The target is the C-terminal domain of mouse glutathione S-transferase A2, an enzyme of detoxification. The site spans several helices and adjoining loops, where hydrophobic side chains lie among charged ones and exposed backbone offers hydrogen bonds.

Target sequence: DMKERALIDMYTEGILDLTEMIGQLVLCPPDQREAKTALAKDRTKNRYLPAFEKVLKSHGQDYLVGNRLTRVDVHLLELLLYVEELDASLLTPFPLLKAFKSRISSLPNVKKFLHPGSQRKPPL

The binder is a nanobody, which starts as: QLQLVESGGGLVQAGGSMRLSCAASGSLRYYIVGWHRQAPGKQRELVAAIGLIGTNYDDSVKGRFTISRDNTKNTVYLQMNSLKVEDTAVYYCAREDFDYGGKTYWGQGTQVTVSS

Computed backbone of the complex, before any changes:
Amino acid sequence: DMKERALIDMYTEGILDLTEMIGQLVLCPPDQREAKTALAKDRTKNRYLPAFEKVLKSHGQDYLVGNRLTRVDVHLLELLLYVEELDASLLTPFPLLKAFKSRISSLPNVKKFLHPGSQRKPPL
Amino acid sequence: QLQLVESGGGLVQAGGSMRLSCAASGSLRYYIVGWHRQAPGKQRELVAAIGLIGTNYDDSVKGRFTISRDNTKNTVYLQMNSLKVEDTAVYYCAREDFDYGGKTYWGQGTQVTVSS
Repeated sequence: DMKERALIDMYTEGILDLTEMIGQLVLCPPDQREAKTALAKDRTKNRYLPAFEKVLKSHGQDYLVGNRLTRVDVHLLELLLYVEELDASLLTPFPLLKAFKSRISSLPNVKKFLHPGSQRKPPL
Repeated sequence: QLQLVESGGGLVQAGGSMRLSCAASGSLRYYIVGWHRQAPGKQRELVAAIGLIGTNYDDSVKGRFTISRDNTKNTVYLQMNSLKVEDTAVYYCAREDFDYGGKTYWGQGTQVTVSS
């Protein structure tokens, strides 16, 4: 479905944008790190997580696209685990994303690849 | 249909190093790609995986093996250092396609033999 593919691509780009912002924190000079971390947390809380929460709320389904597992669900899980590593409290206002994280991480094919002990790059 | 071709296997002495390559006929970007191995008489086991953001390793290879990906070449690598006789196995590359009910695309495998 061309519409579903477009949504998958769009959500993937959003996931990559935030992933890059968080990942850059370990590379920034120490005297800038606190400010850049605060900015990354602000963007996470006020832009990226609300957008994905809204997607889930808009259709009420268990997955981002097409009411079935697609690769973008796995990528959102990867992002949520990275966000949790940055600051677990960021997820508190987003009950649908918290439920999503638990649900996707429990799937057998996902679980063996992505679990709480998995390394994320770069580590925070 | 996606084709995965592993290469780089062979005979190596214990303590040595070897790099496996998995070349794909299509994109590996945005997919979980794993290296699995199957020793004689054993079940196939996941050795290392690379996703969009991170990597995962079996405890038996952690610190010795490194998975990496070059999206411009549609290729995933497994760098194996400090090889042990128990690493002897056929190594398979796999792409996890979570669309369409969770299909896994497998390569044909490459033999790695570690001699003492």

Residues are numbered sequentially along each chain, not by an antibody scheme. All structures and effects on binding here are a prediction model's plausible guesses, not measurements. Each round makes changes to the incumbent, the best binder so far.

The binder's I53, in CDR2, rests against target T19, E78, L79 and Y82 and bonds through its backbone to E78 and K121. Nearby T55 pairs backbones with target Q119, while F98 in CDR3 contacts target L69, T70, V74, N109 and V110. Is I53S+T55Q+F98V harmful or helpful?

Harmful, the prediction says. S53 keeps only target T19, Q55 has no lasting contact, and V98 reaches just T70, R71 and V74. Shrinking two hydrophobic side chains and losing backbone bonds probably both contribute.

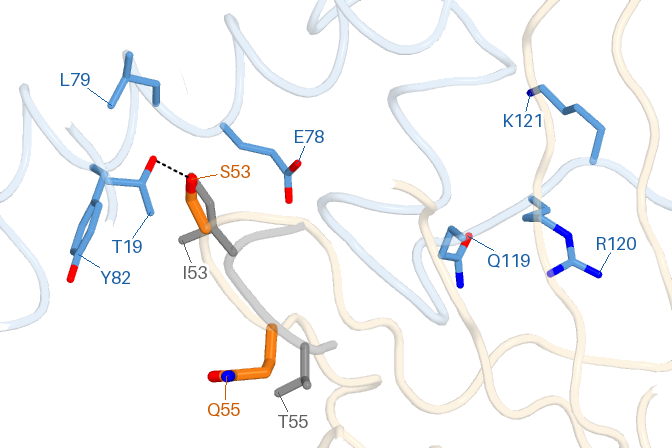
I53S and T55Q near target T19, E78, Y82 and Q119, with old side chains gray, new ones orange and target residues blue. Here and below, any dashes link polar atoms that lie close in one sampled model; the text follows the consensus of the predictions, so the two can differ.

In CDR3, E96 lies against target F113, and D99 hydrogen-bonds to the backbone of target R71. Would E96I+D99H strengthen the binder's grip?

No, the predicted grip is far weaker. The variant cannot be placed reliably on the target, so there are no new contacts to read. Losing aspartate's backbone bond is one possible cause.

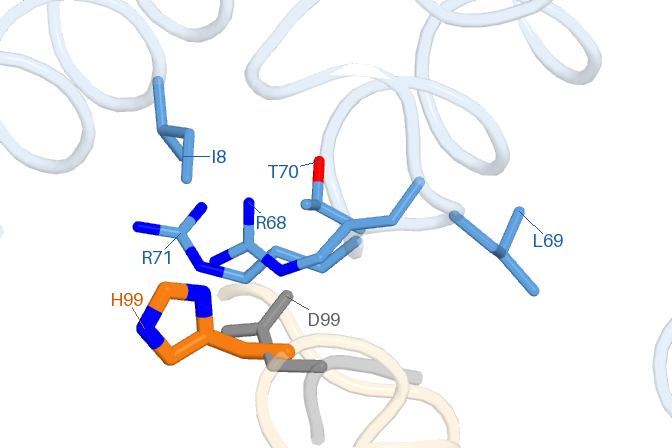
D99H near target L69, T70 and R71, with the variant laid onto the incumbent's pose.

I32 in CDR1 touches target V74 and F113, while G51 in CDR2 only grazes target E78. Could I32P+G51T weaken the interaction?

Unlikely; it is expected to stay similar, and the incumbent stands. T51 gains a hydrogen bond to target E78 and contact with L114, but P32 lets go of V74, and bonds to target E13 and K112 disappear. Gains and losses may cancel.

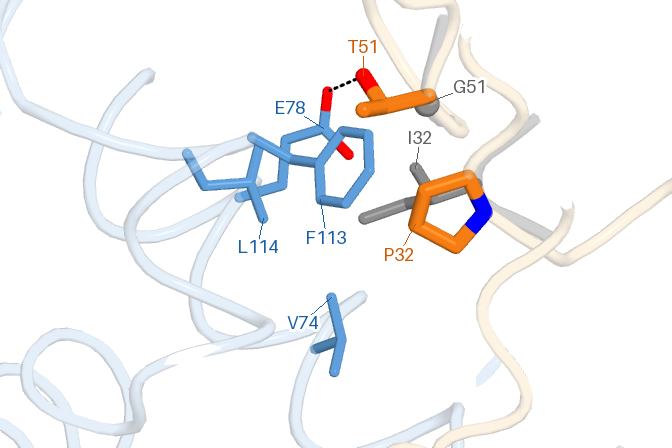
I32P and G51T beside target V74, E78, F113 and L114.

Binder I53 sits against target T19, E78, L79 and Y82, and binder F98 covers the patch around target L69 and V74. Would you keep an I53F+F98Y variant or drop it?

Drop it; modelled binding suffers. Both rings retain the old packing partners, and Y98 adds a bond to the backbone of target N109. However, backbone bonds to target E78, Q119, K121 and K112 vanish. Perhaps the bulkier F53 pushes CDR2 out of register.

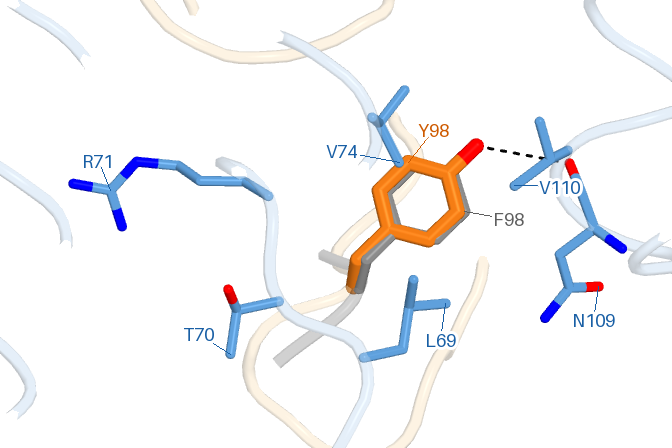
F98Y among target L69, V74, N109 and V110.

G54 in CDR2 merely brushes target E78, Q119, R120 and K121. Does G54R impair binding?

No; predicted binding is about the same, and the change is not adopted. R54 forms a salt bridge with target E85, touches L81 and bonds through its backbone to E78. It also brings positive charge close to target K121, which may offset those gains.

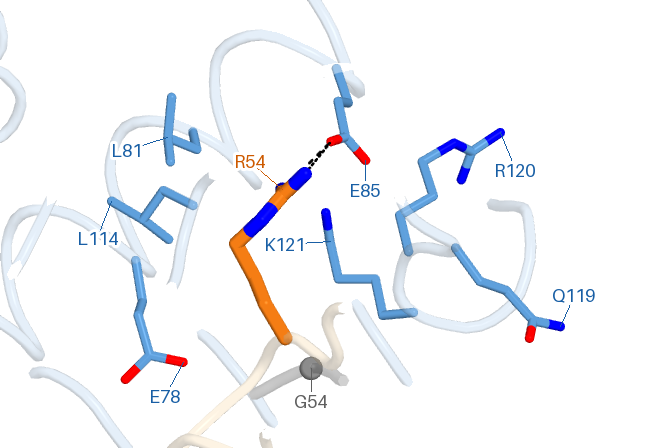
G54R near target E78, L81, E85 and K121.

Binder T55 pairs with the backbone of target Q119, E96 meets target F113, and F98 covers the hydrophobic patch at target L69 and V74. If the incumbent acquired T55N+E96Y+F98N, which way would binding move?

Sharply downward, by the prediction, with no dependable bound arrangement. A small polar asparagine seems a poor match for that patch, though any of the changes could be responsible.

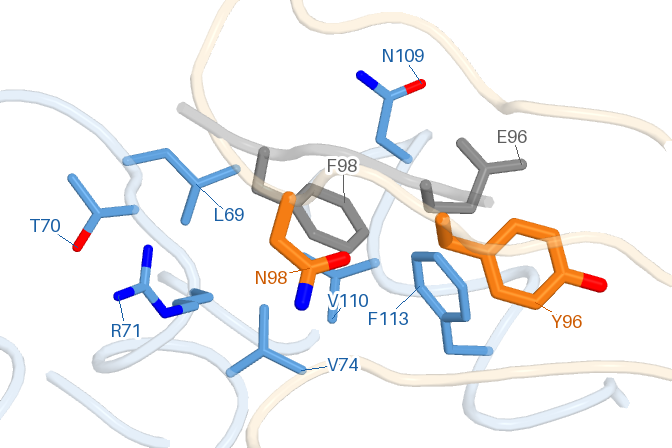
F98N and E96Y with target L69, V74, V110 and F113.

N56 in CDR2 hydrogen-bonds to the backbone of target K112, while T55 holds target Q119 and F98 lies over target L69 and V74. Is T55Y+N56L+F98L harmful or helpful?

Very harmful, apparently: the computed complex has no trustworthy geometry. Leucine's side chain cannot replace asparagine's hydrogen bond, but that cost cannot be separated from the other changes.

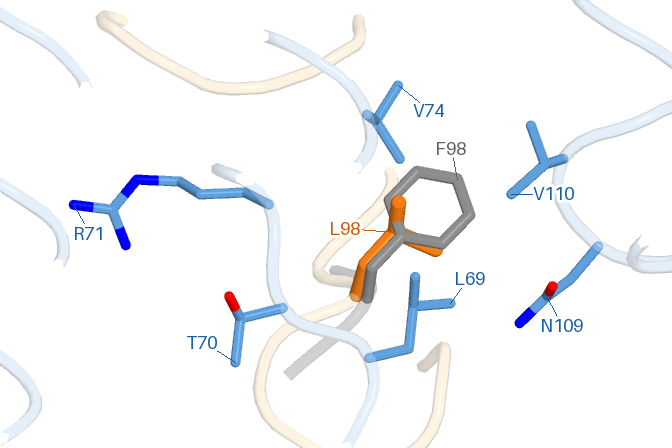
F98L beside target L69, V74, N109 and V110.

Binder N56 and D99 each bond to target backbone, at K112 and R71 respectively. Would N56L+D99Y tighten the hold on the target?

No, the hold is predicted to be much looser, and the binder's placement is uncertain. Binder F98 is untouched this time, which suggests that one or both of these short polar side chains matter in their own right.

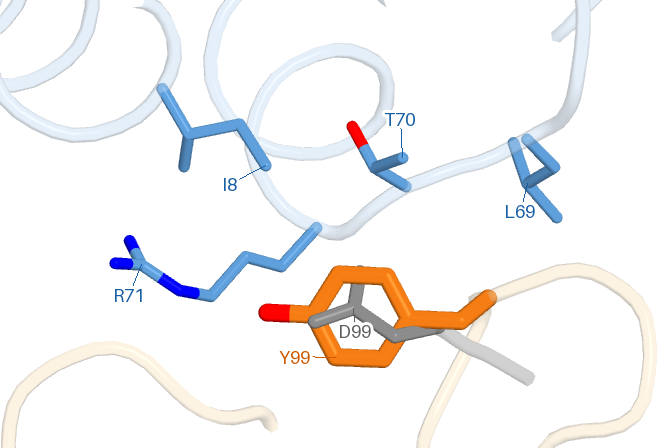
D99Y near target I8, T70 and R71, superimposed on the incumbent's pose.

The same bonds to target K112 and R71 are at stake in N56T+F98L+D99P, along with binder F98's contacts around target V74. Could this combination weaken the interaction?

Yes, it is expected to weaken it greatly, and no clear binding mode emerges. Proline removes the carboxylate and restricts the backbone, so it may distort CDR3, although its share of the loss is unknown.

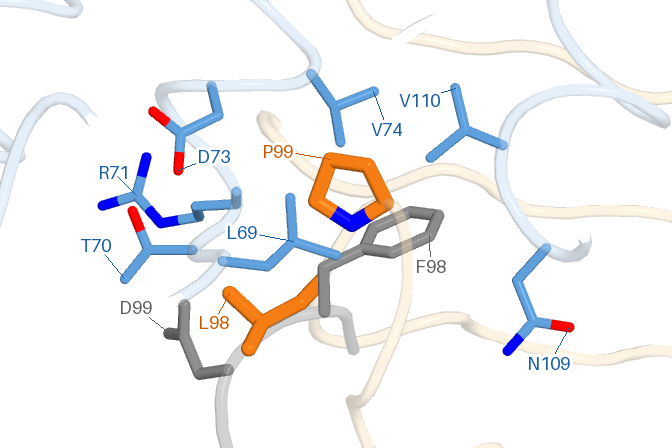
F98L and D99P near target L69, R71 and V74, overlaid on the incumbent's pose.

Binder I32 and F98 both touch target V74, the first also reaching F113 and the second N109 and V110. Would you keep I32Y+F98Y or drop it?

Either way; computed binding hardly shifts, so the incumbent stays. Y32 hydrogen-bonds to target E78 and the V74 backbone, and Y98 to the N109 backbone. Meanwhile CDR2 loses its bonds to target K121 and K112, so the new bonds seem only to replace old ones.

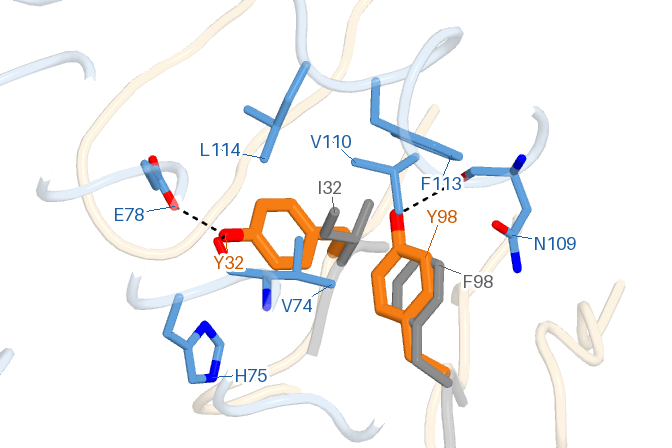
I32Y and F98Y among target V74, H75, E78 and N109.

Within CDR2, I53 lies against target T19, E78, L79 and Y82, and N56 reaches the backbone of target K112. Does I53Q+N56H impair binding?

Yes, severely in the prediction, which settles on no reliable complex. Glutamine may be too polar for isoleucine's surroundings, or histidine may fit poorly where asparagine sits.

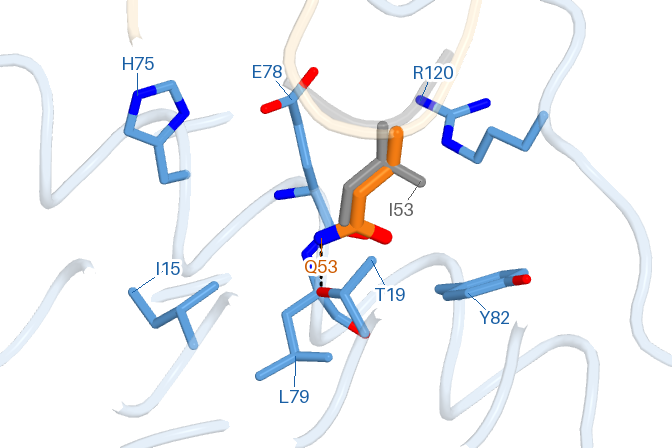
I53Q facing target T19, E78, L79 and Y82.

In CDR3, F98 contacts target L69, V74 and their neighbours, and D99 bonds to the backbone of target R71. Were the incumbent to acquire F98Y+D99Y, where would binding go?

Far downward, the model predicts, leaving the docking in doubt. Both earlier F98Y variants keep a defined interface, so suspicion falls on D99Y, which puts a large ring in place of a small acid.

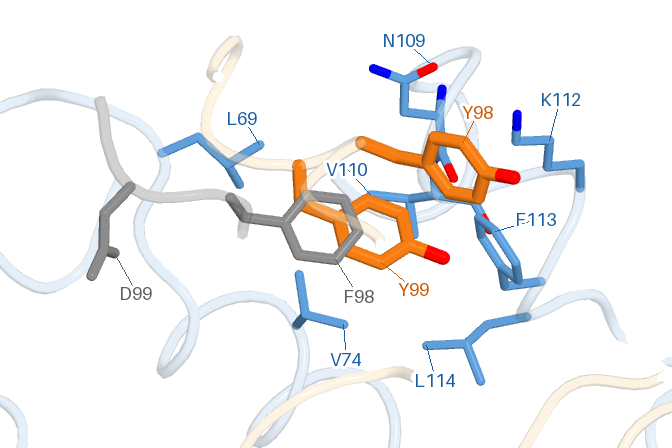
F98Y and D99Y near target L69, V74, N109 and F113, placed on the incumbent's pose.

Y30 in CDR1 touches target T12, L16 and R71, hydrogen-bonds to E13, and bonds through its backbone to H75. Is Y30T harmful or helpful?

Helpful, according to the prediction, and this variant becomes the incumbent. T30 keeps target T12 and H75 and adds a backbone bond to R71. Elsewhere, binder R29 forms a salt bridge with target E13, L52 reaches target I15, and D97 pairs backbones with target R71. Removing the ring plausibly lets the surrounding loops settle closer.

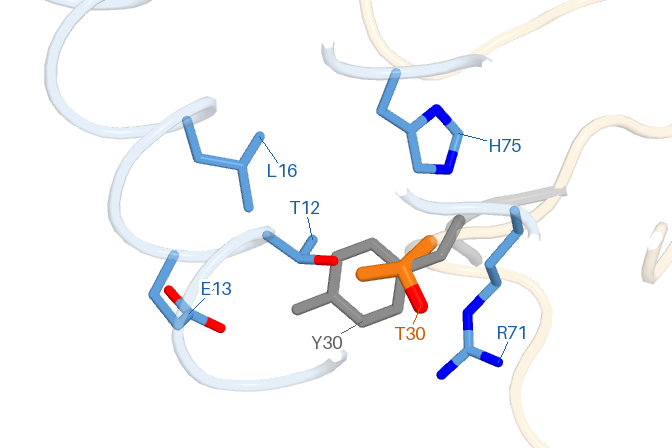
Y30T beside target T12, E13, L16, R71 and H75.

R29 in CDR1 now pairs with target E13, while binder N56 touches target F113, H115 and S118 and hydrogen-bonds to the last. Would R29L+N56P strengthen the grip?

No, it weakens the modelled grip. L29 finds no stable partner, P56 retains only target F113, and backbone pairings with target K121, Q119 and R71 are lost. The missing salt bridge and a proline-constrained CDR2 are both plausible causes.

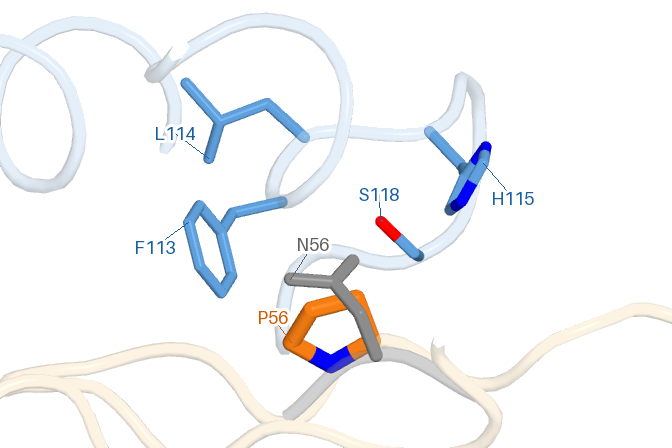
N56P next to target F113, H115 and S118.

In this incumbent, G54 bonds through its backbone to target E78, and D99 still bonds to the backbone of target R71. Could G54S+D99E weaken the interaction?

Unlikely; it is predicted to strengthen it, and both changes carry forward. S54 keeps the backbone bond and adds packing and a side-chain hydrogen bond to target E78. E99 gives up the R71 bond and rests on target T70. The fuller engagement of E78 looks like the benefit, though serine is not tested alone.

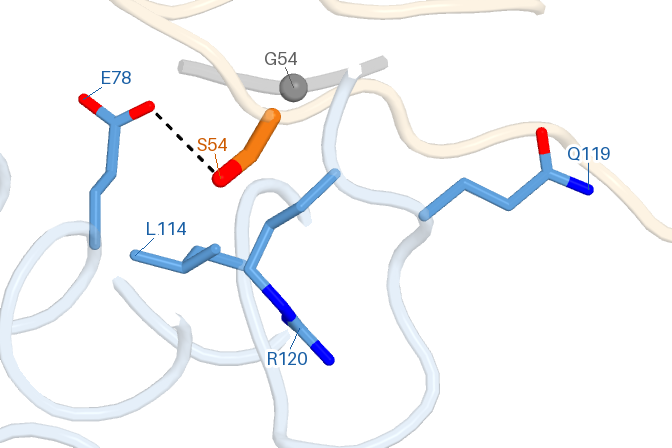
G54S with target E78, L114, Q119 and R120.

Binder S54 now holds target E78 with both backbone and hydroxyl. Would you keep an S54R variant or drop it?

Drop it; predicted binding suffers badly. R54 retains the backbone bond, bridges to target E85 and touches L81, L114 and Q119. But the hydroxyl bond is gone, as is binder N56's bond to target S118. Since arginine roughly matches glycine in the earlier round, the loss probably reflects what serine supplies.

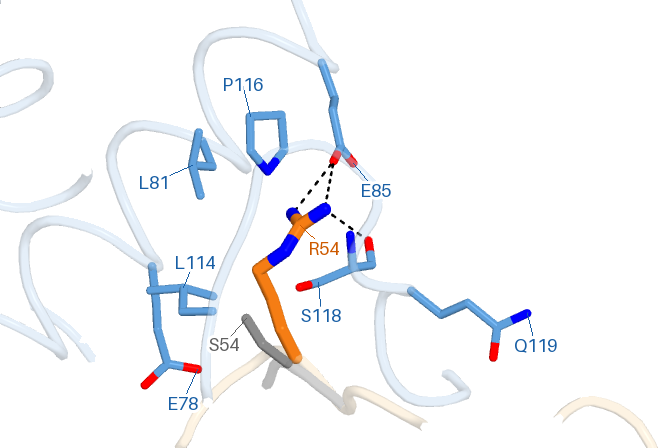
S54R among target E78, L81, E85 and S118.

With S54 bonded to target E78 and E99 resting on target T70, does S54R+E99D impair the incumbent's binding?

Yes, computed binding is impaired, though less than with S54R alone. R54 again bridges to target E85, while D99 recovers the bond to the R71 backbone and adds a salt bridge with that target residue. Aspartate thus seems the better acid here, at least alongside R54, without making up for the serine.

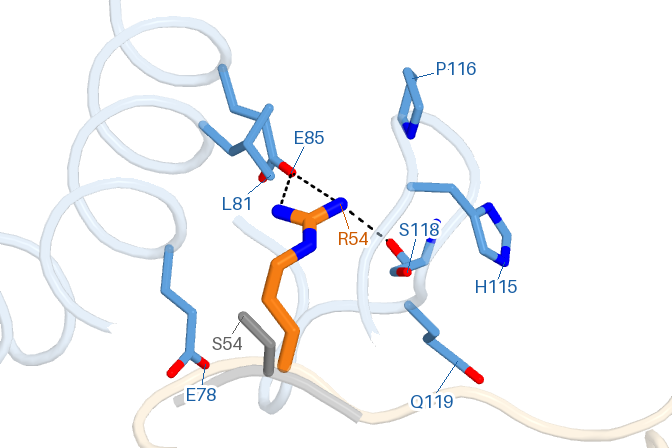
S54R near target E78, E85, H115 and S118.

Y31 in CDR1 leans on target R71. Binder N56 touches target F113 and bonds to K112, H115 and S118, while F98 contacts target L69, R71, V74, V110 and F113. If the incumbent took on Y31F+N56D+F98I, which way would binding move?

Upward, by the prediction, making this the new incumbent. F31 keeps target R71. D56 bonds to both the backbone and side chain of target H115 and touches F113 and S118, while I98 retains target L69, V74 and F113. Aspartate may suit the H115 loop while isoleucine preserves enough hydrophobic cover, but no single change can be credited.

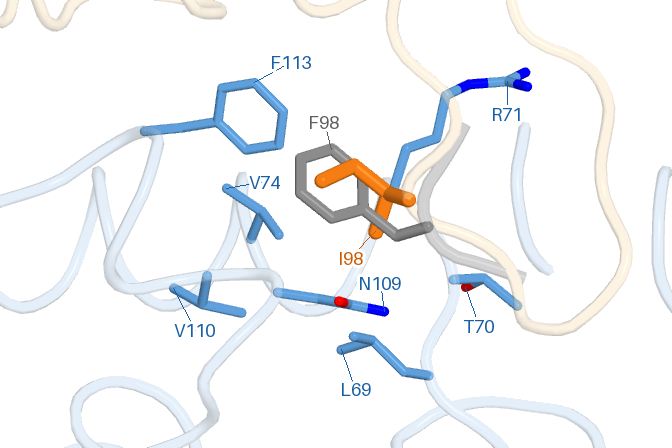
F98I among target L69, V74, V110 and F113.

That variant is the best overall. It carries Y30T+Y31F+G54S+N56D+F98I+D99E, has a confidently modelled interface, and is predicted to bind far better than the starting nanobody.

Final sequence: QLQLVESGGGLVQAGGSMRLSCAASGSLRTFIVGWHRQAPGKQRELVAAIGLISTDYDDSVKGRFTISRDNTKNTVYLQMNSLKVEDTAVYYCAREDIEYGGKTYWGQGTQVTVSS

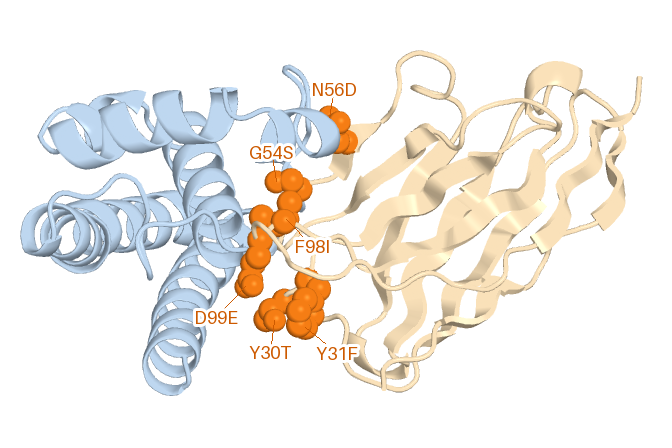
The whole final complex, with the target pale blue, the binder pale orange and side chains that differ from the start as orange spheres.

The predictions favor a binder that covers two largely hydrophobic areas and secures them with short polar side chains and backbone bonds. Binder I32, L46, A49, E96 and I98 gather around target F113, with the isoleucines also covering V74; either isoleucine or phenylalanine serves at 98. Binder L52 and I53 cover the area around target L16, T19 and Y82, and every variant that replaces I53 fares worse, though always alongside other changes.

For polar contacts, they favor a CDR2 backbone bonded to target E78, Q119 and K121, serine at 54 for target E78, and aspartate or asparagine at 56 for the H115 loop. In CDR1 they prefer a small threonine at 30, with R29 paired to target E13 and a ring at 31 against target R71. Position 99 does best with an acid near target T70 and R71.

They argue against trading S54 for arginine, and against combinations that put bulky residues or proline at 56 or 99. Extra side-chain bonds also bring no predicted gain in the rounds where CDR2 loses its backbone pairing with the target.